# Minibinder interface with an archaeal CopG domain protein

The target was an archaeal ribbon-helix-helix protein, CopG domain-containing, with this sequence: MVTTSVRLPKEMVEEIEKISRDEGVDKGTLVRRLLAESLREYKTKKALELYREGKVSLWKAAEMAGITYREALEELKKRRIQFKYDLGDLEADVSWATK

The starting design was a 94-residue minibinder: SESESEAIALVLAEGNGIAQQFAHDNMDELTDAEFDILERFMGLASRVRDGEDVDDPAVQEEFDELLDELLVILGKYSPEAARQLEEVIRRYLQ

Backbone model:
């Protein structure tokens, strides 16, 4: 475990402390949990942006985000991103198989 | 053999596309176990694309097992998808 310091707005710190008291959760545990959740969401968002742009497959996007393929499909549905697998995707997949 | 290994890789590549489309179309109806088979098939395709040795007997056994299970699942929910995969198999493994 590594220590990292960040300056936070006073109001944010007060909210964190209130939630810690109300839920009976150690403040360090709460912060780590919230950061972990935000990081997963950020990575998922970035990976699916690349998928939408046609830069990576959905399988690769799932790997990048650290989620399962099923979870990636659920995220597409939730975010209203169109699923597609077209001729270009097939040609790319077949090209590696014929090398 | 090289021709057999190439055939397996081609079935994985085209089957992967069929599996991806099928998973999207049927994700709400598939059981967890059935979806696991789809993910393992797509995962095998990914591993082979990234250089896993198709001549390895363990890889070939995994391929045979997953292919058989995938055909059963496709036939249960989409006879059309099953026929597509059967045609891919016939094209490259015959």
């Amino acid at each position: 475990m590594v220590t990292t310091s960040v300056r936070l707005p006073k109001e944010m710190v007060e909210e964190i402390e209130k939630i810690s008291r109300d839920e009976g959760v150690d403040k360090g545990t709460l912060v780590r949990r919230l950061l972990a959740e935000s990081l997963r969401e950020y990575k998922t968002k970035k990976a699916l942006e690349l998928y939408r742009e046609g830069k990576v497959s959905l399988w690769k996007a799932a790997e990048m985000a650290g989620i399962t393929y099923r979870e990636a499909l659920e995220e597409l549905k939730k975010r209203r991103i169109q699923f597609k697998y077209d001729l270009g995707d097939l040609e790319a997949d077949v090209s590696w198989a014929t090398k | 053999s090289e021709s057999e290994s190439e055939a397996i890789a081609l079935v994985l590549a085209e089957g992967n596309g069929i599996a991806q489309q099928f998973a999207h179309d049927n994700m709400d109806e598939l059981t967890d176990a059935e979806f696991d088979i789809l993910e393992r098939f797509m995962g095998l395709a990914s591993r082979v694309r990234d250089g896993e040795d198709v001549d390895d007997p363990a890889v070939q056994e995994e391929f045979d097992e997953l292919l058989d299970e995938l055909l059963v699942i496709l036939g249960k929910y989409s006879p059309e998808a099953a026929r597509q995969l059967e045609e891919v198999i016939r094209r490259y493994l015959q």

The site was mostly helical and met binder helices 1 and 2. Target Trp59, Tyr69, Phe83 and Tyr85 formed an aromatic center. To one side lay target Val94, Trp96 and Ala97, and to the other, target Leu73 with its charged neighbors Arg70, Glu74 and Lys77.

All structures and effects described here came from computation, not experiment. Each variant made substitutions in the best binder so far, called the baseline, and was compared with it.

## Around target Trp96, Ala97 and Arg70

Leu10→Phe + Arg49→Gln changed a helix 1 leucine resting on target Ala97 and Thr98 and a helix 2 arginine lying against target Trp96. Predicted binding was flat relative to the baseline. Both new side chains kept those partners, while binder Gln20 lost touch with target Tyr85. The larger ring at position 10 apparently found nothing extra to cover.

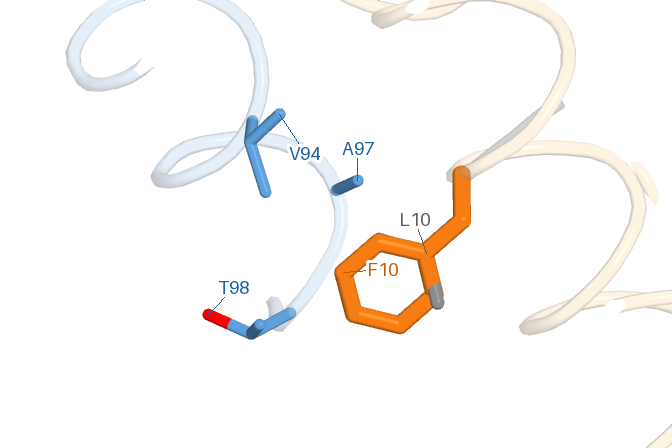
Leu10→Phe, with the old side chain in gray, the new one in orange, and target Val94, Ala97 and Thr98 in blue. These views use one predicted model apiece and draw its polar contacts as dashes; the text goes by what most predictions agree on, which may be fewer bonds.

Ala9→Leu + Arg49→Gly enlarged a helix 1 residue touching target Ala97 and removed the arginine side chain from target Trp96. Against the baseline, the prediction was a tie. Binder Leu9 reached target Trp96, which Gly49 only grazed, and binder Ala13 traded target Asp93 and Trp96 for Val94. The gains and losses may have offset each other.

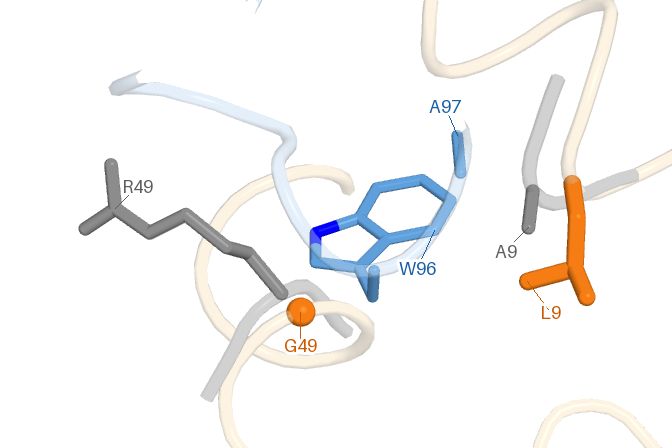
Ala9→Leu + Arg49→Gly beside target Trp96 and Ala97.

Asp36→Leu + Glu39→Met replaced two acids on helix 2. Binder Asp36 had only brushed target Arg70, whereas binder Glu39 had leaned on target Tyr69 and hydrogen-bonded to the backbone of target Tyr69 and Arg70. The pair seemed to hurt predicted binding, and the binder could not be placed reliably. Methionine cannot reproduce a carboxylate's hydrogen bonds to backbone amides, a plausible cause, although neither substitution was tried alone.

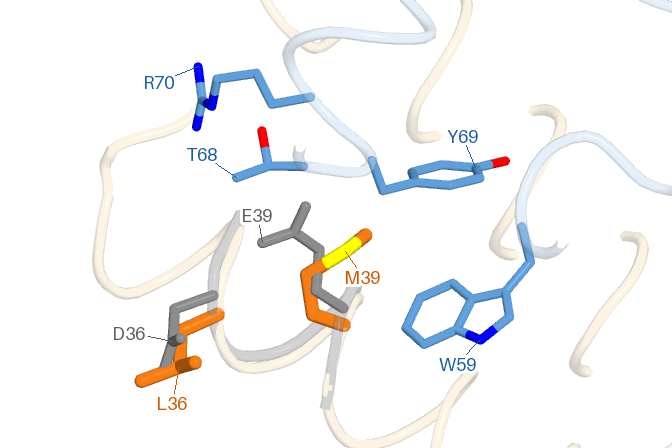
Asp36→Leu + Glu39→Met with target Trp59, Thr68, Tyr69 and Arg70.

Leu10→Met + Arg49→Val again altered the leucine on target Ala97 and Thr98 and the arginine on target Trp96. The computed outcome was a wash, leaving the starting design as the baseline. Binder Met10 touched target Val94 and Ala97, and Val49 stayed on target Trp96. In this background, both positions appeared to accept quite different side chains.

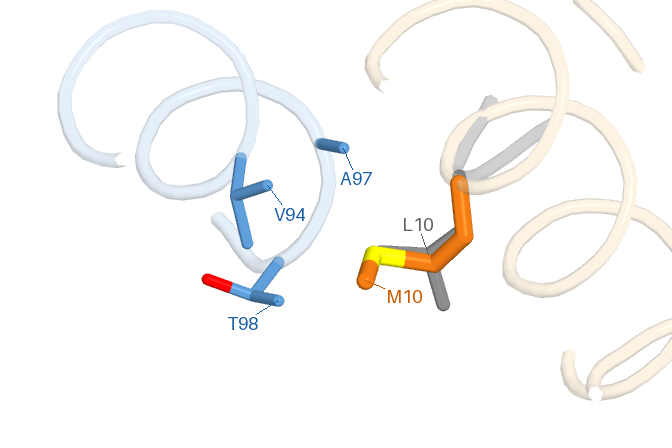
Leu10→Met near target Val94, Ala97 and Thr98.

## The aromatic center and the binder's N-terminus

Gln20→Met + Met27→Tyr changed two residues on helix 1. Binder Gln20 had contacted target Tyr69 and Tyr85, with a hydrogen bond to the former, and binder Met27 had rested on target Leu73 and Glu74. When evaluated, the pair greatly helped predicted binding, and both substitutions entered the baseline.

Binder Met20 lay against target Trp59, Tyr69 and Tyr85, with a backbone hydrogen bond to that Tyr69. Binder Tyr27 kept its predecessor's partners and added a hydrogen bond to target Glu74. Nearby contacts shifted too, with binder Asn16 reaching target Trp59 as binder Met42 left it. A flexible, nonpolar methionine probably suited the aromatic cluster better than an amide did, while tyrosine offered both a ring and a polar tip. The credit could not be divided between them.

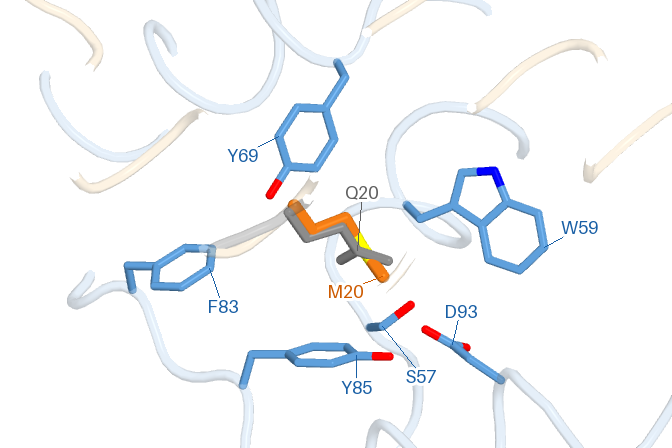
Gln20→Met among target Trp59, Tyr69, Phe83 and Tyr85.

Gln21→Arg + Met42→Leu altered a helix 1 glutamine that skimmed target Phe83 and Tyr85 and a helix 2 methionine set against target Tyr69. Predicted binding was down from the new baseline. Binder Arg21 settled on target Phe83 and Leu42 touched target Trp59 and Tyr69, but binder Tyr27 lost its hydrogen bond, and binder Ala9 and Asn16 lost their contacts with the target's tryptophans. Those losses may have outweighed the local gains.

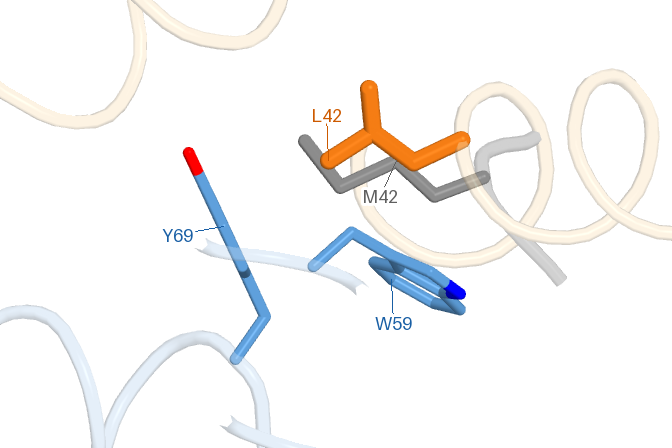
Met42→Leu beside target Trp59 and Tyr69.

Ser5→Gly changed a residue early in helix 1 that had no lasting contact with the target. In modelled binding, variant and baseline tied. Glycine made no steady contact either, so the position probably lay outside the interface.

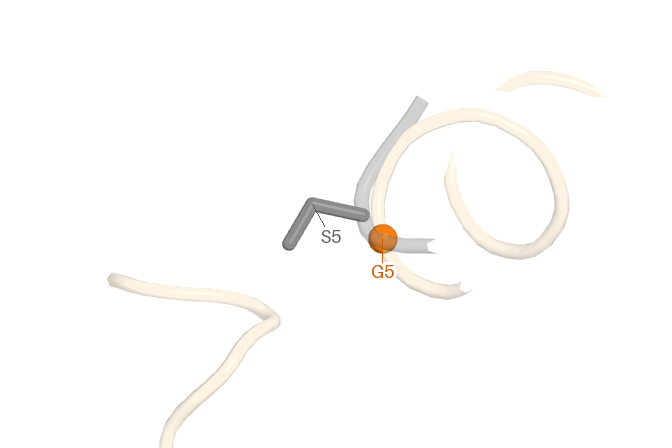
Ser5→Gly, with no target residue near enough to be drawn.

## Helix 2 beside target Trp59 and Glu63

Met42→Leu + Arg49→Glu replaced the methionine on target Tyr69 and reversed the charge at position 49. In this baseline, binder Arg49 lay against target Trp59 and Trp96 and formed a salt bridge with target Glu63, though it also sat near the positive target Lys60. The combination seemed to hurt predicted binding. Binder Leu42 touched target Trp59 and Tyr69, while Glu49 retained only target Trp96. The missing salt bridge was one possible cause, but this variant could not separate the substitutions.

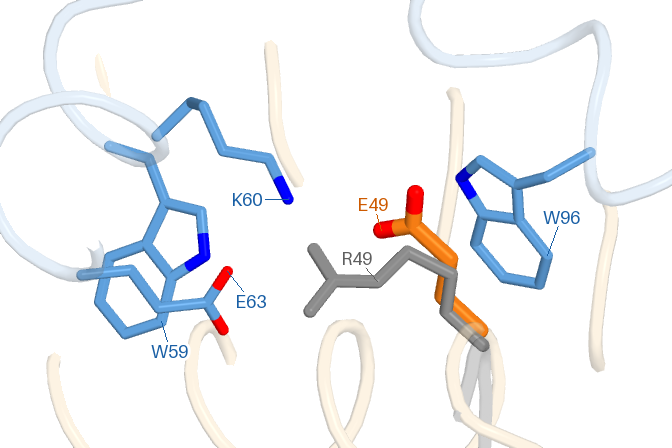
Arg49→Glu with target Trp59, Lys60, Glu63 and Trp96.

Arg49→Glu alone replaced the arginine spanning target Trp59, Trp96 and Glu63. Relative to the baseline, the computed outcome was a loss. The glutamate again kept only target Trp96, and the hydrogen bonds from binder Glu39 to target Thr68 and from binder Ser46 to target Trp59 disappeared. Because uncharged replacements had been tolerated in earlier pairs, either negative charge was the problem or arginine had become more useful in this baseline.

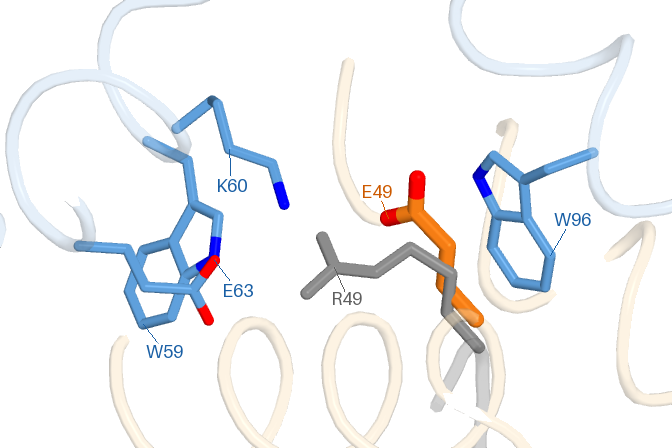
Arg49→Glu near target Trp59, Lys60, Glu63 and Trp96.

Arg49→Glu + Asp50→Lys combined the same reversal beside target Glu63 with an opposite one at a neighbor that had no steady target contact. In the evaluation, the pair hurt predicted binding. Salt bridges formed from binder Glu49 to target Lys60 and from binder Lys50 to target Glu63, but Glu49 also sat close to that target acid, and the same hydrogen bonds were lost. The new ion pairs apparently did not repay those costs.

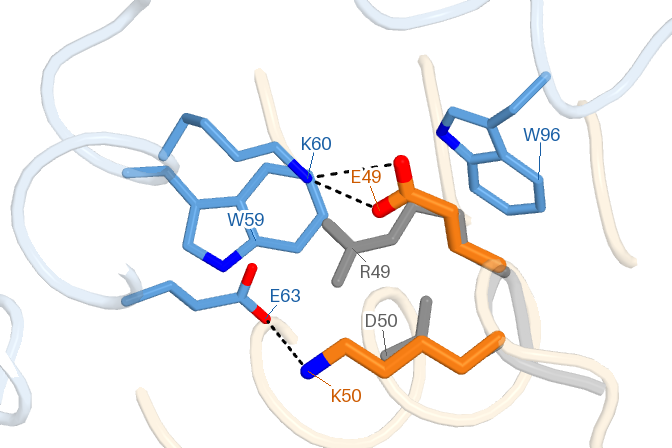
Arg49→Glu + Asp50→Lys with target Trp59, Lys60, Glu63 and Trp96.

## Side chains facing target Tyr69

Met42→Leu, now on its own, changed the methionine resting on target Tyr69. Predicted binding was far down from the baseline. Leucine touched both target Trp59 and Tyr69, yet binder Ala9, Asn16 and Ala23 lost their respective contacts with target Trp96, Trp59 and Tyr69. The branched side chain may have disturbed how helix 1 was seated. The contacts did not explain why the two earlier pairs containing it had suffered less.

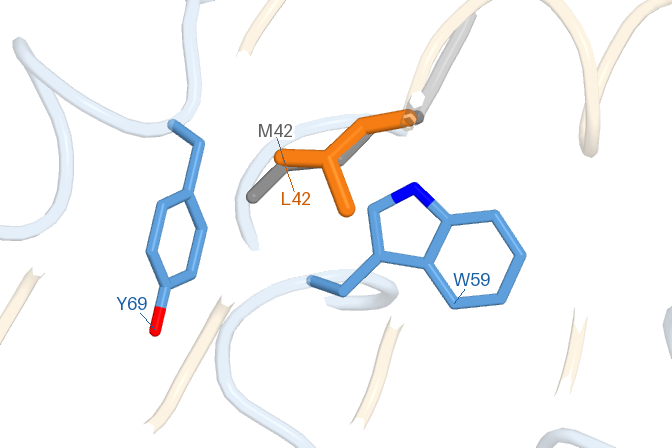
Met42→Leu against target Trp59 and Tyr69.

Leu10→Val + Ala23→Phe shortened the residue on target Ala97 and enlarged a helix 1 alanine touching target Tyr69. The predicted advantage went to the baseline. Each new residue kept the same partner, but binder Glu39 lost its hydrogen bond to target Thr68. A phenyl ring might have crowded the area around target Tyr69, though the pair alone could not establish that.

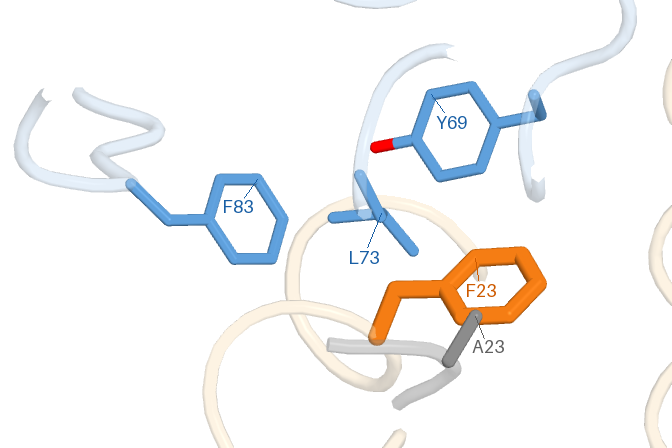
Ala23→Phe near target Tyr69, Leu73 and Phe83.

Met42→Thr put a short, polar residue in place of the methionine on target Tyr69. It seemed to hurt predicted binding badly, and no dependable bound arrangement emerged. Together with the leucine result, this suggested that the position needed methionine's long, unbranched shape, and that hydrophobicity alone was insufficient.

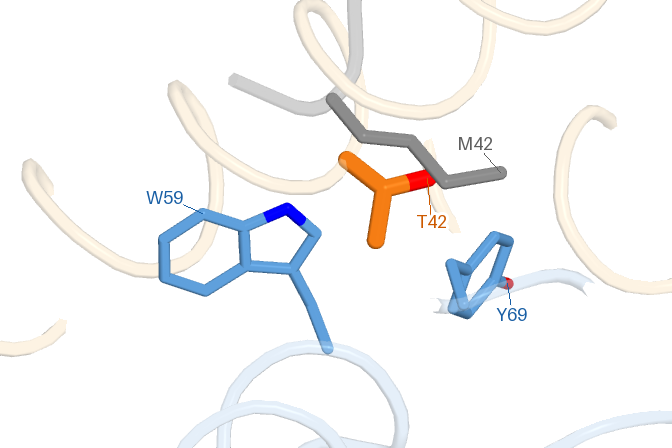
Met42→Thr with target Trp59 and Tyr69.

Met20→Arg + Arg49→Phe replaced the methionine among target Trp59, Tyr69 and Tyr85 and the arginine on target Trp59, Trp96 and Glu63. The computed outcome was a large loss against the baseline. The complex was too uncertain for new contacts to be read. Burying a charge in the aromatic center was a likely cost, although removing the salt bridge could also have contributed.

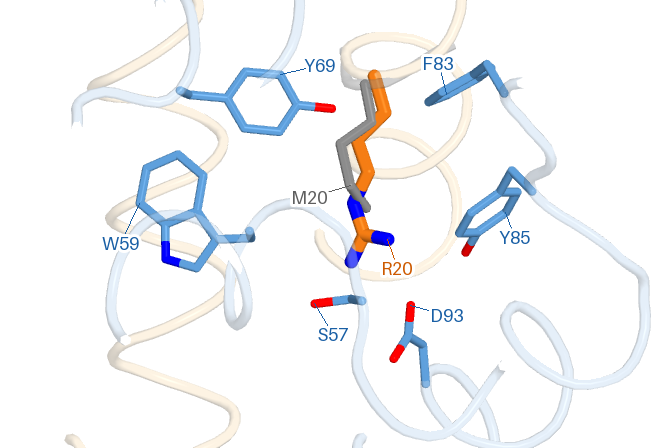
Met20→Arg with target Trp59, Tyr69, Phe83, Tyr85 and Asp93.

## Helix 1 along target Leu90 to Thr98

Leu10→Val by itself trimmed the side chain touching target Ala97. It neither helped nor hurt predicted binding. Valine kept that contact, consistent with a tolerant position. This pointed to Ala23→Phe as the likelier source of the loss when the two were paired.

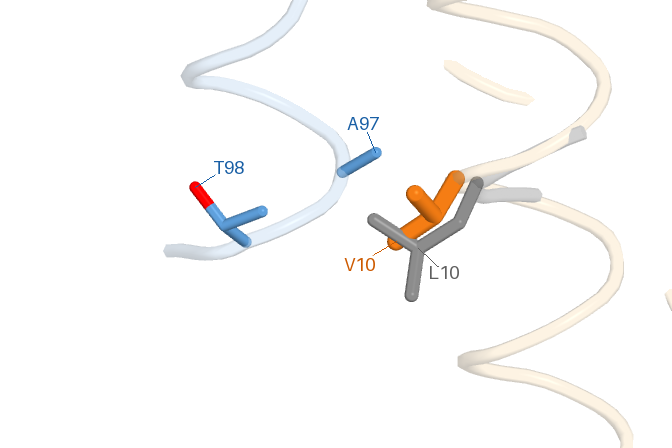
Leu10→Val beside target Ala97 and Thr98.

Leu12→Phe enlarged a residue that only grazed target Trp96. Modelled binding was sharply down from the baseline. Phenylalanine found no steady target contact, while binder Ala9 and Ala13 came away from target Trp96 and binder Leu10 from target Ala97. The effect was probably indirect, with the added bulk displacing this stretch of helix 1.

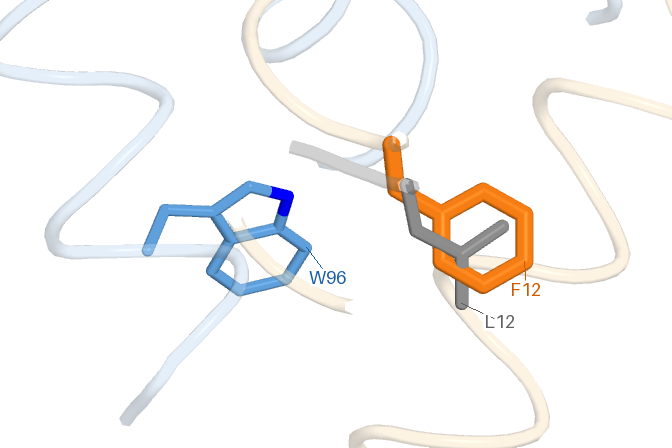
Leu12→Phe near target Trp96.

Glu14→Tyr replaced an acid that only grazed target Val94. The predicted advantage went to the variant, which became the baseline. Tyrosine lay against target Leu90 and Val94, with no contact changes elsewhere. Its ring likely covered these nonpolar side chains better than a carboxylate could.

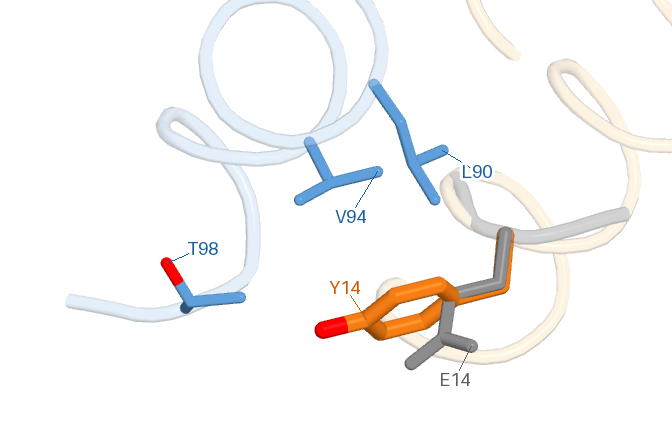
Glu14→Tyr near target Leu90, Val94 and Thr98.

## The edge around target Leu73

Tyr27→Arg + Phe35→Trp changed a residue on each helix. Binder Tyr27 had rested on target Leu73, Glu74 and Lys77, hydrogen-bonding to the glutamate, and binder Phe35 had covered target Arg70 and Leu73. The pair seemed not to matter for predicted binding and was not kept. Binder Arg27 retained only target Leu73, Trp35 kept both partners, and binder Glu39 lost its hydrogen bond to the target Tyr69 backbone. The contacts did not explain why these losses cost so little.

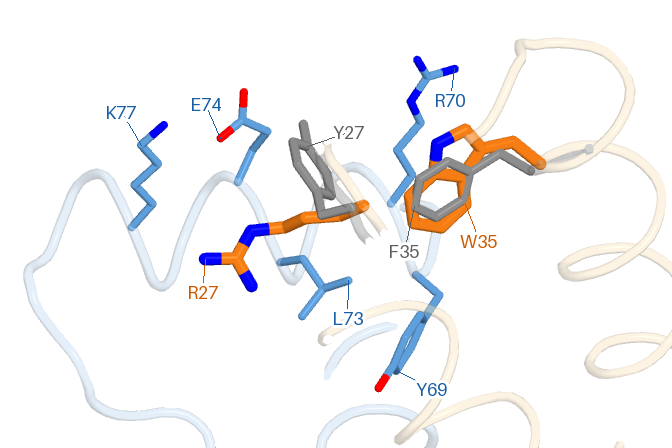
Tyr27→Arg + Phe35→Trp with target Tyr69, Arg70, Leu73, Glu74 and Lys77.

## The whole interface

The best design carried Glu14→Tyr + Gln20→Met + Met27→Tyr. Its interface was modelled with confidence, and it was predicted to bind far better than the starting design.

Final sequence: SESESEAIALVLAYGNGIAMQFAHDNYDELTDAEFDILERFMGLASRVRDGEDVDDPAVQEEFDELLDELLVILGKYSPEAARQLEEVIRRYLQ

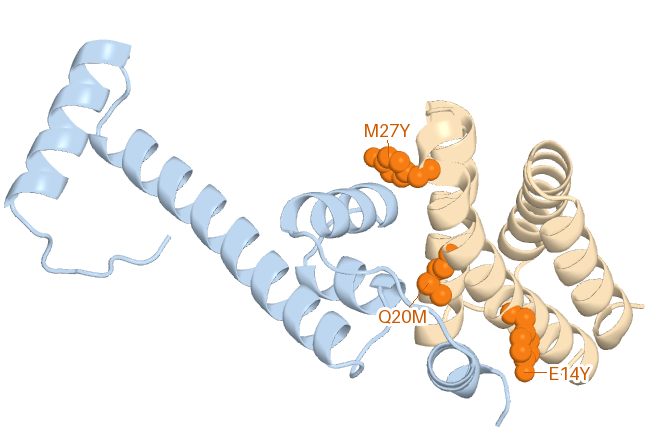
The final complex, with the target in pale blue, the binder in pale orange, and the side chains from Glu14→Tyr + Gln20→Met + Met27→Tyr as orange spheres.

The predictions favored flexible, nonpolar side chains against the target's aromatic center, with methionine at binder positions 20 and 42, and a tyrosine at 14 over target Leu90 and Val94. Binder Tyr27 shared the largest gain with Met20, although it proved replaceable in one pairing. Around this core, the favored designs kept a small residue at 23, glutamate at 39 to hydrogen-bond with the backbone of target Tyr69 and Arg70, and arginine at 49 to reach target Glu63 and both tryptophans. Binder position 10 accepted several nonpolar residues, and position 5 tolerated glycine.

The predictions disfavored leucine or threonine at binder position 42, glutamate at 49, and phenylalanine at 12 and probably at 23. Arginine at 20 and the removal of the acids at 36 and 39 also looked unfavorable, on the evidence of paired substitutions only.